# Mutating a minibinder against a Staphylococcus ABC transporter ATP-binding protein

The surface this binder covers on its target, a Staphylococcus ABC transporter ATP-binding protein, spans a helix face, nearby strands and several loops. It offers hydrophobic side chains to pack against, backbone groups for hydrogen bonding, and a scattering of lysines and arginines.

Target sequence: MNVAVNAKNVSLKLNNKYIVSNLSFEIPKGSITLIKGDNGIGKSVTLKLIAQLIRPTKGKIQTNGRIAYAPDKFPNNLKIKVHTFLETIQNLNNNYDHNWKYYSKSFNLSSFEKDKLNQISKGTLQKINIIQALLSNGEILIFDEPFNGLDKKTESNFIS

Starting binder, 88 residues: MKTLKERLKEVFKKYFGFDPDEEKFDPDPENNPTAQQFFVVVLLFFKENGKSLEELEKFLKEQGGDLYPAFKYYLKKNEEVVKRVLEQ

Predicted starting complex, target first:
């Protein structure tokens, strides 16, 4: 069985309160998984656990493959140009499928490349957030509400 | 008023939704590109504030806590890129 993520009885305690309790699931390799629910705090914590950004209080979670993560929030208080941000991510990665200009063109961001991150719209920031994850050479792509403020009908297909 | 550490902590909380001083973070830089995203944010923050490579390394050693081993790894592996970013 080719399993990308295996979680067994995972719980996470923050500020003396369990945010996630006894969560068990498997995610197969090559699949697209949509995590649905009423509240973002439990979803965001679950995604961070899958991304191995935080460790569970109880249980075990195994992730088999290189992880690329696009968080639900993106830095909008940096006075750094979009192209500088994307170039830096690209230059720190050894293997990537396409350079940052390919993705900038594909997402219609060419006119924003010289703008600073603190000066662009939330929708444009979400596109940049997706691109930085694609540039990270991940085998498992995790997007936390990547289309917030955009069309929610768009199917997520992260396999390249 | 606010120290560089306090400003960086605010960036981490806003960008990643956690406080690096309070999280048990066990980064494996070769298997977790999310740690690289943390590094990029710190690097660009230092660039924005006109800091040198020496100042960045000193800050990471003194204030990085559990994140310092991953940051040291990225500095070592990417020294030329880091120098170019800071010198621009």
């Amino acid at each position: 069985m080719n399993v990308a993520v295996n979680a067994k009885n995972v719980s996470l305690k923050l500020n003396n309160k369990y945010i996630v309790s006894n969560l068990s699931f498997e995610i197969p390799k090559g699949s697209i998984t949509l995590i649905k629910g009423d509240n973002g705090i439990g979803k965001s914590v679950t995604l961070k656990l899958i991304a191995q950004l935080i460790r569970p209080t109880k249980g075990k979670i195994q992730t088999n493959g290189r992880i690329a993560y696009a968080p639900d929030k993106f830095p909008n208080n940096l006075k750094i140009k979009v192209h500088t941000f994307l170039e830096t991510i690209q230059n720190l990665n050894n293997n990537y499928d396409h350079n940052w200009k390919y993705y900038s063109k594909s997402f219609n961001l060419s006119s924003f490349e010289k703008d600073k991150l603190n000066q662009i719209s939330k929708g444009t920031l979400q596109k940049i957030n997706i691109i930085q994850a694609l540039l990270s050479n991940g085998e498992i792509l995790i997007f936390d509400e990547p289309f917030n403020g955009l069309d929610k009908k768009t199917e997520s297909n992260f396999i390249s | 008023m606010k120290t560089l550490k306090e400003r960086l902590k605010e960036v981490f909380k806003k960008y990643f939704g956690f406080d690096p001083d309070e999280e048990k973070f066990d980064p494996d830089p070769e298997n977790n590109p999310t740690a690289q995203q943390f590094f990029v944010v710190v690097l660009l923050f230092f660039k924005e504030n006109g800091k040198s490579l020496e100042e960045l390394e000193k800050f990471l050693k003194e204030q990085g806590g559990d994140l310092y081993p991953a940051f040291k790894y990225y500095l070592k592996k990417n020294e030329e890129v880091v120098k170019r970013v800071l010198e621009q």

The structures and binding effects here all come from prediction, so treat them as plausible estimates rather than measurements. Each candidate is made from, and compared with, the best design so far, which I call the reference.

## Candidate 1: N78I

Binder Asn78, in helix 4, rests against target Leu92. With isoleucine there, the candidate is predicted to bind much more weakly. It has no reliable pose, so the cause is unclear, though a nonpolar, β-branched side chain may fit this spot poorly.

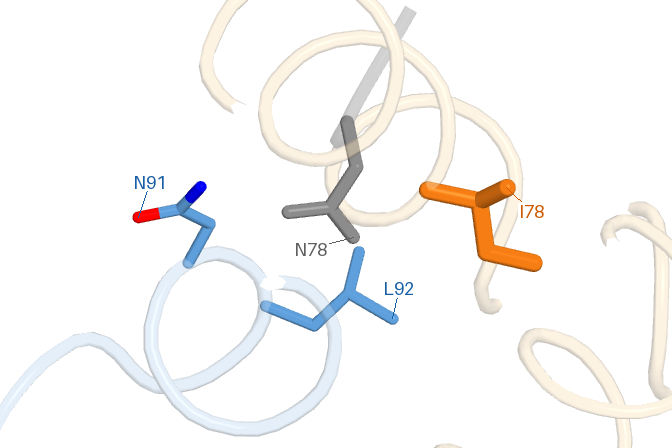
N78I overlaid on the reference pose near target Asn91 and Leu92, with the old side chain gray, the new one orange and target residues blue. Each close-up shows one of several predicted models, with close polar atoms joined by dashes; some don't hold up in repeat predictions, and the text doesn't count them.

## Candidate 2: V11A

Val11, in the binder's helix 1, only grazes target Asn77. Trimming it to alanine gives a design predicted to bind more weakly. Its placement is uncertain; perhaps valine's bulk helps support the helix, but the contacts cannot tell us.

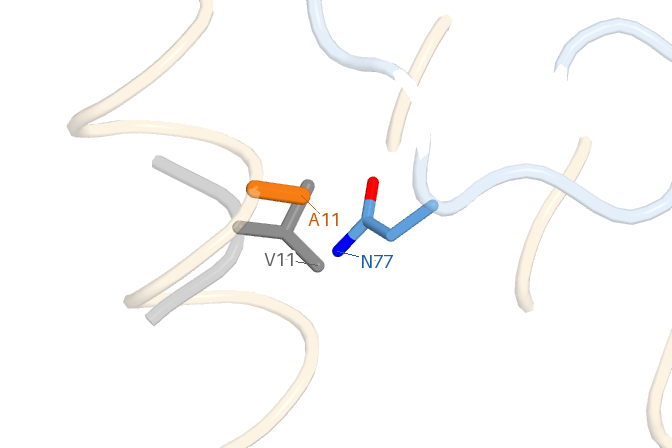
V11A beside target Asn77.

## Candidate 3: E30T

Binder Glu30 sits in a loop and makes no lasting target contact. The threonine version is predicted to bind more tightly and becomes the reference. Thr30 has no regular partner either, so contacts do not explain the gain.

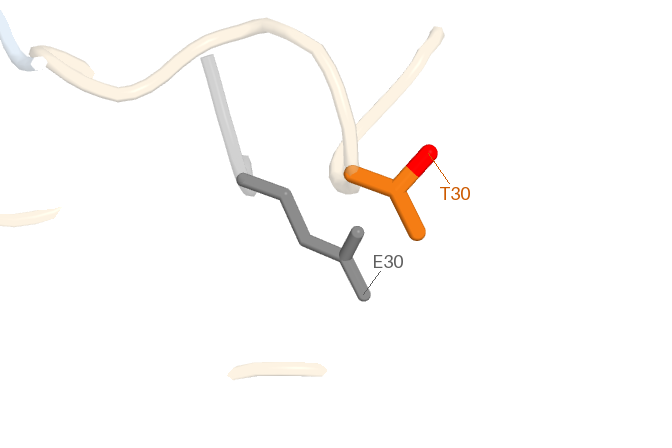
E30T, with the old binder overlaid on the new pose and no target residue near enough to draw.

## Candidate 4: Y15Q

Tyr15, in binder helix 1, lies against target Pro71 and Pro75. With glutamine, the design is predicted to bind much more weakly. Gln15 reaches only Pro75, and the binder also loses packing against target Arg55 and Arg66. Aromatic rings stack well on prolines, and a flexible amide probably cannot cover both.

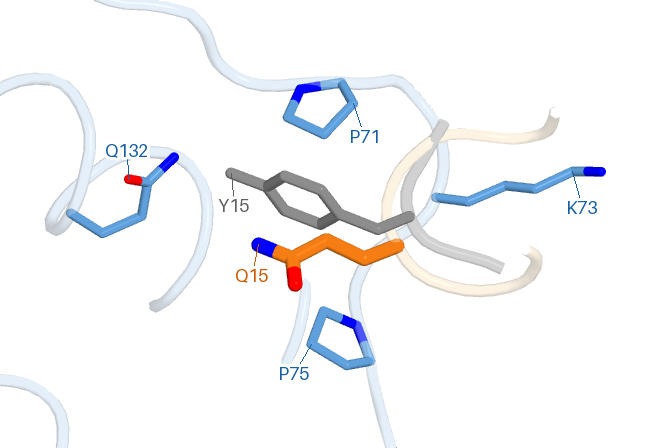
Y15Q with target Pro71, Lys73, Pro75 and Gln132.

## Candidate 5: P33I

Pro33 begins binder helix 2 and touches target Arg66 and Ile67. The isoleucine candidate is predicted to bind more weakly. Ile33 keeps Arg66 but trades Ile67 for target Ser136, while contacts with target Thr84 and Asn91 disappear. Proline's rigidity may help position the helix.

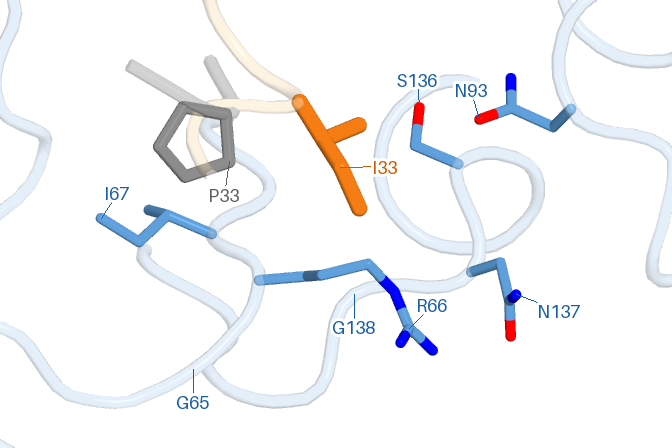
P33I near target Arg66, Ile67 and Ser136.

## Candidate 6: L44M

Binder Leu44, in helix 2, nestles among target Ile80, Phe85 and Thr88. Changed to methionine, it gives a binder predicted to bind more weakly. Met44 keeps those partners, and binder Val40 gains target Leu92, so the contacts offer no clear explanation. Methionine's extra flexibility is one possible cost.

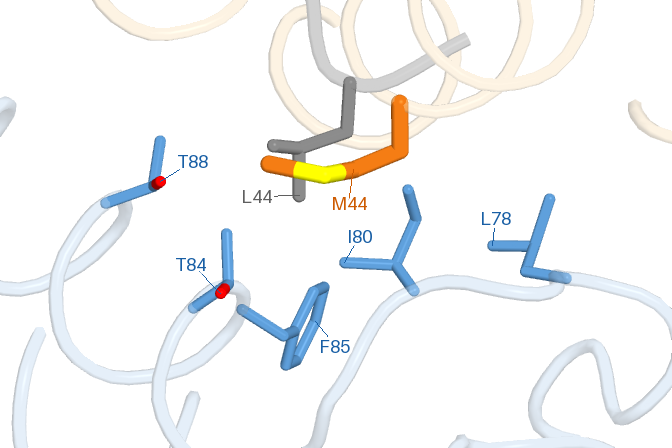
L44M among target Ile80, Phe85 and Thr88.

## Candidate 7: Q36N

Gln36, in binder helix 2, brushes target Leu92 and Asn93. The shorter asparagine yields a candidate predicted to bind much more weakly. This is despite new hydrogen bonds to Asn93 and the Leu92 backbone, and added contacts elsewhere, although binder Lys47 leaves target Thr84. Asparagine's low helix propensity and the cost of burying its amide may outweigh those bonds.

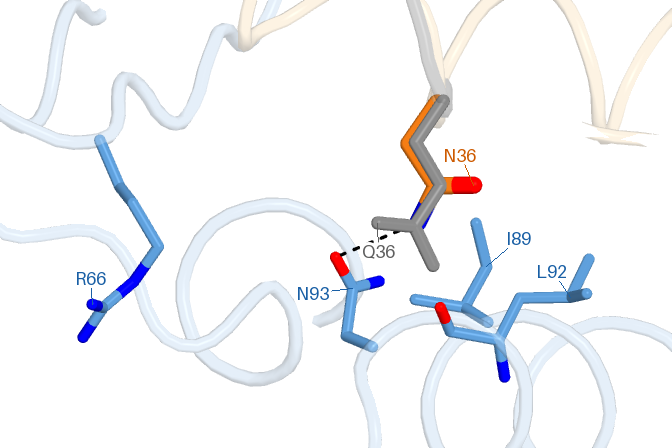
Q36N with target Ile89, Leu92 and Asn93.

## Candidate 8: F25K

Binder loop residue Phe25 leans on target Leu53, and its backbone hydrogen-bonds to target Arg55. The lysine mutant is predicted to bind much more weakly. No dependable pose emerges, but replacing a hydrophobic ring with a positive charge near an arginine is plausibly costly.

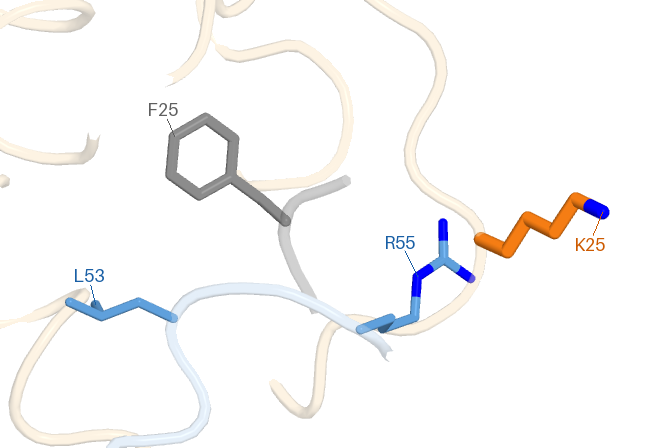
F25K overlaid on the reference pose beside target Leu53 and Arg55.

## Candidate 9: D26H/E48N

Binder Asp26, in the loop, contacts target Arg55. Binder Glu48, in helix 2, lies along target Leu78, Lys79 and Ile80 and hydrogen-bonds to the Lys79 backbone. With histidine and asparagine respectively, the design is predicted to bind much more weakly. It cannot be placed with confidence. Removing acids near basic target residues may hurt, but this candidate cannot separate the mutations.

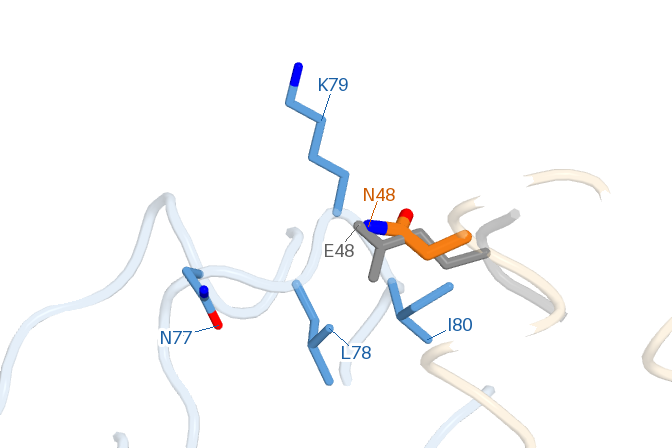
E48N beside target Asn77, Leu78, Lys79 and Ile80.

## Candidate 10: P33N

Here asparagine replaces binder Pro33, which sits against target Arg66 and Ile67. The candidate is predicted to bind more weakly. Asn33 keeps Ile67 and hydrogen-bonds to the target backbone at Ser136 and Asn137, but packing against target Lys48 and Thr84 is lost elsewhere. As with isoleucine, new contacts seem not to replace proline's rigid start to the helix.

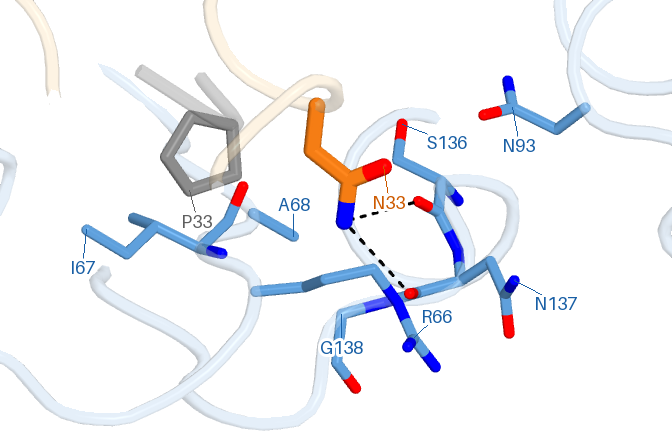
P33N near target Arg66, Ile67, Ser136 and Asn137.

## Candidate 11: Q36L

Binder Gln36, in light contact with target Leu92 and Asn93, now becomes leucine. This design is predicted to bind more tightly, so Q36L joins E30T in the reference. Leu36 settles against Leu92. Binder Asn32 gains a hydrogen bond to the target Ala51 backbone, binder Gln37 packs against target Gln132, and binder Phe16 shifts from target Leu53 to Pro71. Unlike asparagine, leucine favors helices and matches its hydrophobic neighbor, which probably accounts for the difference.

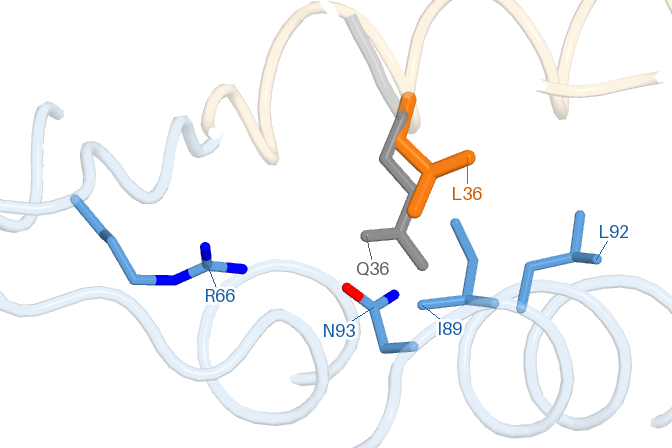
Q36L with target Ile89, Leu92 and Asn93.

## Candidate 12: K14E

Lys14, in binder helix 1, skims target Lys73, Pro75 and Asn76. With the charge reversed, the binder is predicted to bind more weakly. Glu14 remains loosely engaged and forms no salt bridge with Lys73. A backbone hydrogen bond to target Arg55 appears elsewhere, but lost packing against target Pro71 and Thr88 may matter more.

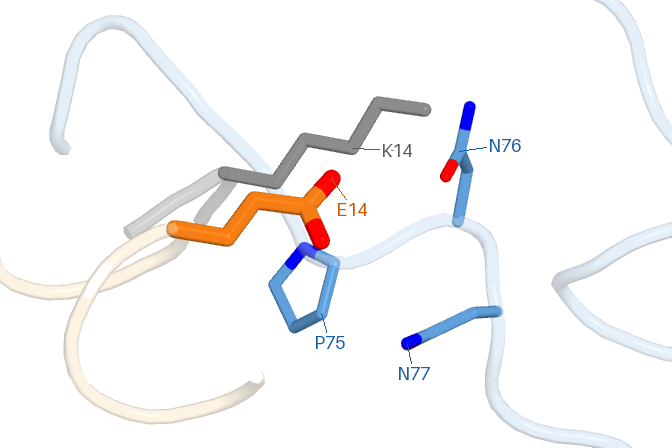
K14E beside target Pro75, Asn76 and Asn77.

## Candidate 13: F16M

Binder Phe16, in helix 1, touches target Pro71. The methionine candidate is predicted to bind more tightly, and F16M is carried forward. Met16 contacts target Tyr69 instead, suggesting that a slimmer, flexible hydrophobic chain fits here more comfortably than a ring.

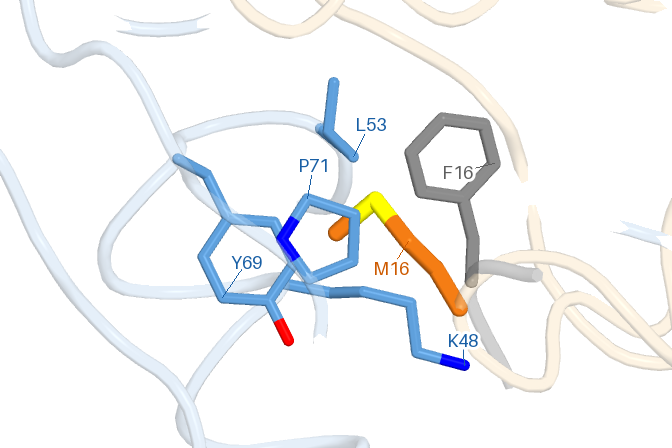
F16M among target Lys48, Leu53, Tyr69 and Pro71.

## Candidate 14: E22W/K47F

Binder Glu22, in the loop, hydrogen-bonds to target Asn15, while Lys47, in binder helix 2, just reaches target Thr84. With both made aromatic, the design is predicted to bind much more weakly. Its pose is too uncertain to interpret. Bulky rings may suit these polar neighbors poorly, but neither mutation can be singled out.

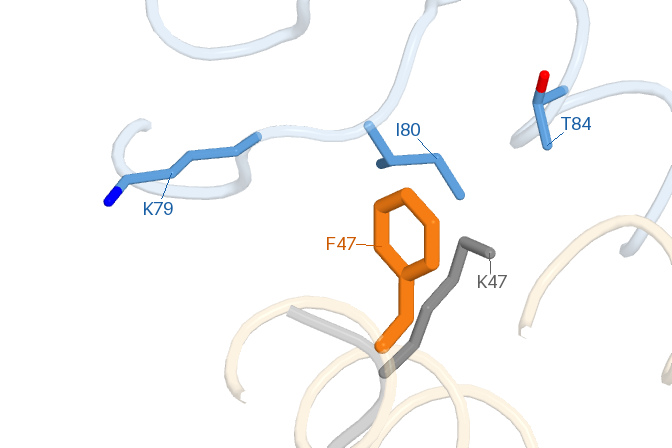
K47F near target Lys79, Ile80 and Thr84.

## Candidate 15: L44M/N78H

In the reference, binder Leu44 contacts target Ile80 and Phe85, and binder Asn78 contacts target Leu92. The double mutant is predicted to bind about as tightly, and the reference stays. Met44 adds target Thr88, and His78 keeps Leu92. Since L44M alone is unfavorable in an earlier background, histidine might be compensating, though the changed background could also be responsible.

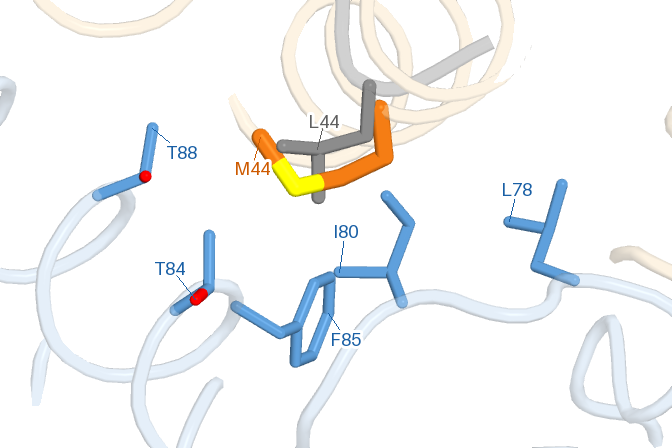
L44M with target Ile80, Thr84, Phe85 and Thr88.

## Candidate 16: Y15V

Valine replaces binder Tyr15, which spans target Pro71 and Pro75. The result is predicted to bind much more weakly. Val15 retains only Pro75, and salt bridges from binder Glu23 and Asp26 to target Lys48 and Arg55 vanish. A polar and a small hydrophobic replacement both lose Pro71, which suggests that the ring's reach and flat face matter.

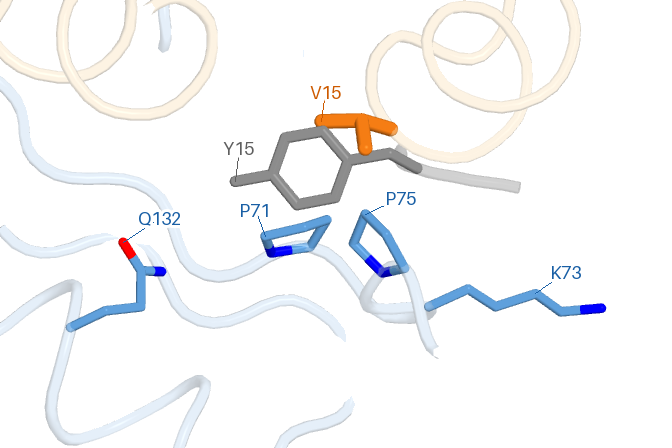
Y15V with target Pro71, Lys73, Pro75 and Gln132.

## Candidate 17: D26H

Binder Asp26 now pairs backbone to backbone with target Leu53 and holds target Arg55 through packing, a backbone hydrogen bond and a salt bridge. With histidine, the candidate is predicted to bind more weakly. His26 keeps the Leu53 pairing and Arg55 packing but loses both polar links to Arg55, likely because the negative charge is gone. Links to target Lys48 and Asn15 also drop out. The milder loss than with D26H/E48N hints that E48N has its own cost, although the references differ.

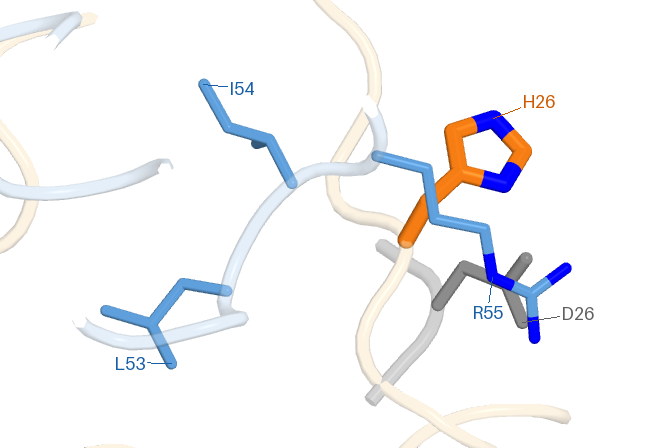
D26H beside target Leu53, Ile54 and Arg55.

## Candidate 18: T34P/N78H

Thr34, in the first turn of binder helix 2, touches target Ala51, Leu53 and Tyr69 and hydrogen-bonds to the target Ile67 backbone. Binder Asn78 rests on target Leu92. With proline and histidine, the design is predicted to bind more tightly and becomes the reference.

Pro34 keeps threonine's partners but packs against Ile67 in place of the hydrogen bond, while His78 stays on Leu92. Binder Phe18 and Glu22 gain contact with target Leu14, though hydrogen bonds to target Asn15 and Lys48 are lost. Proline may stiffen the helix start, and histidine may cover Leu92 better, but neither is tested alone, so the credit belongs to the pair.

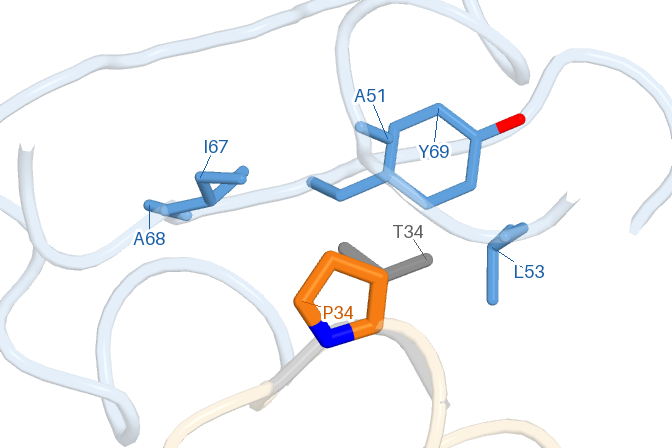
T34P among target Ala51, Leu53, Ile67 and Tyr69.

## The final design: F16M/E30T/T34P/Q36L/N78H

Candidate 18 is the best overall. It is predicted to bind much more tightly than the starting binder, and its interface is modelled with confidence.

Final sequence: MKTLKERLKEVFKKYMGFDPDEEKFDPDPTNNPPALQFFVVVLLFFKENGKSLEELEKFLKEQGGDLYPAFKYYLKKHEEVVKRVLEQ

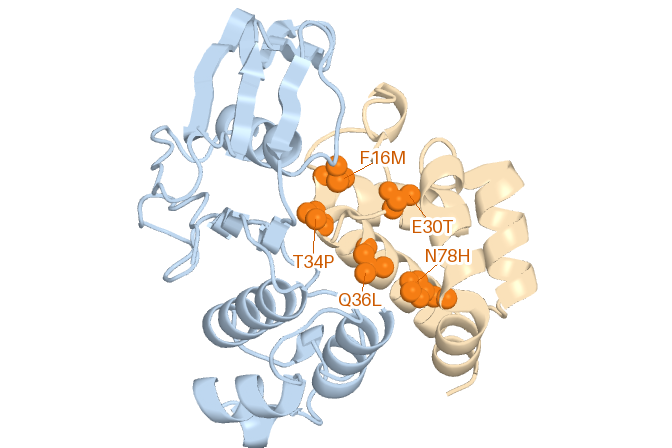
The final complex, with the target pale blue, the binder pale orange and side chains that differ from the start as orange spheres.

## What this target wants from a binder

The predictions favor a hydrophobic face on binder helix 2. Leu36, Phe39, Val40 and Leu44 cover the target's Ile80, Phe85, Thr88, Ile89 and Leu92, with binder His78 and Val81 also meeting Leu92. Proline is preferred at binder position 33 and, alongside His78, does well at 34. Binder Gln37 and Glu48 add hydrogen bonds to the target backbone at Tyr69 and Lys79.

In helix 1 and the following loop, the predictions favor an aromatic Tyr15 by target Pro71, a flexible Met16, a hydrophobic Phe25 on target Leu53 and an acidic Asp26 beside target Arg55. Threonine is preferred to glutamate at binder position 30, for reasons the contacts do not show.

They argue against shrinking binder Tyr15 or Val11, putting lysine at 25 or glutamate at 14, using asparagine at 36 or isoleucine at 78, and making both 22 and 47 aromatic. Extra hydrogen bonds alone are a poor guide here: asparagine makes them at both 33 and 36, yet predicted binding weakens each time.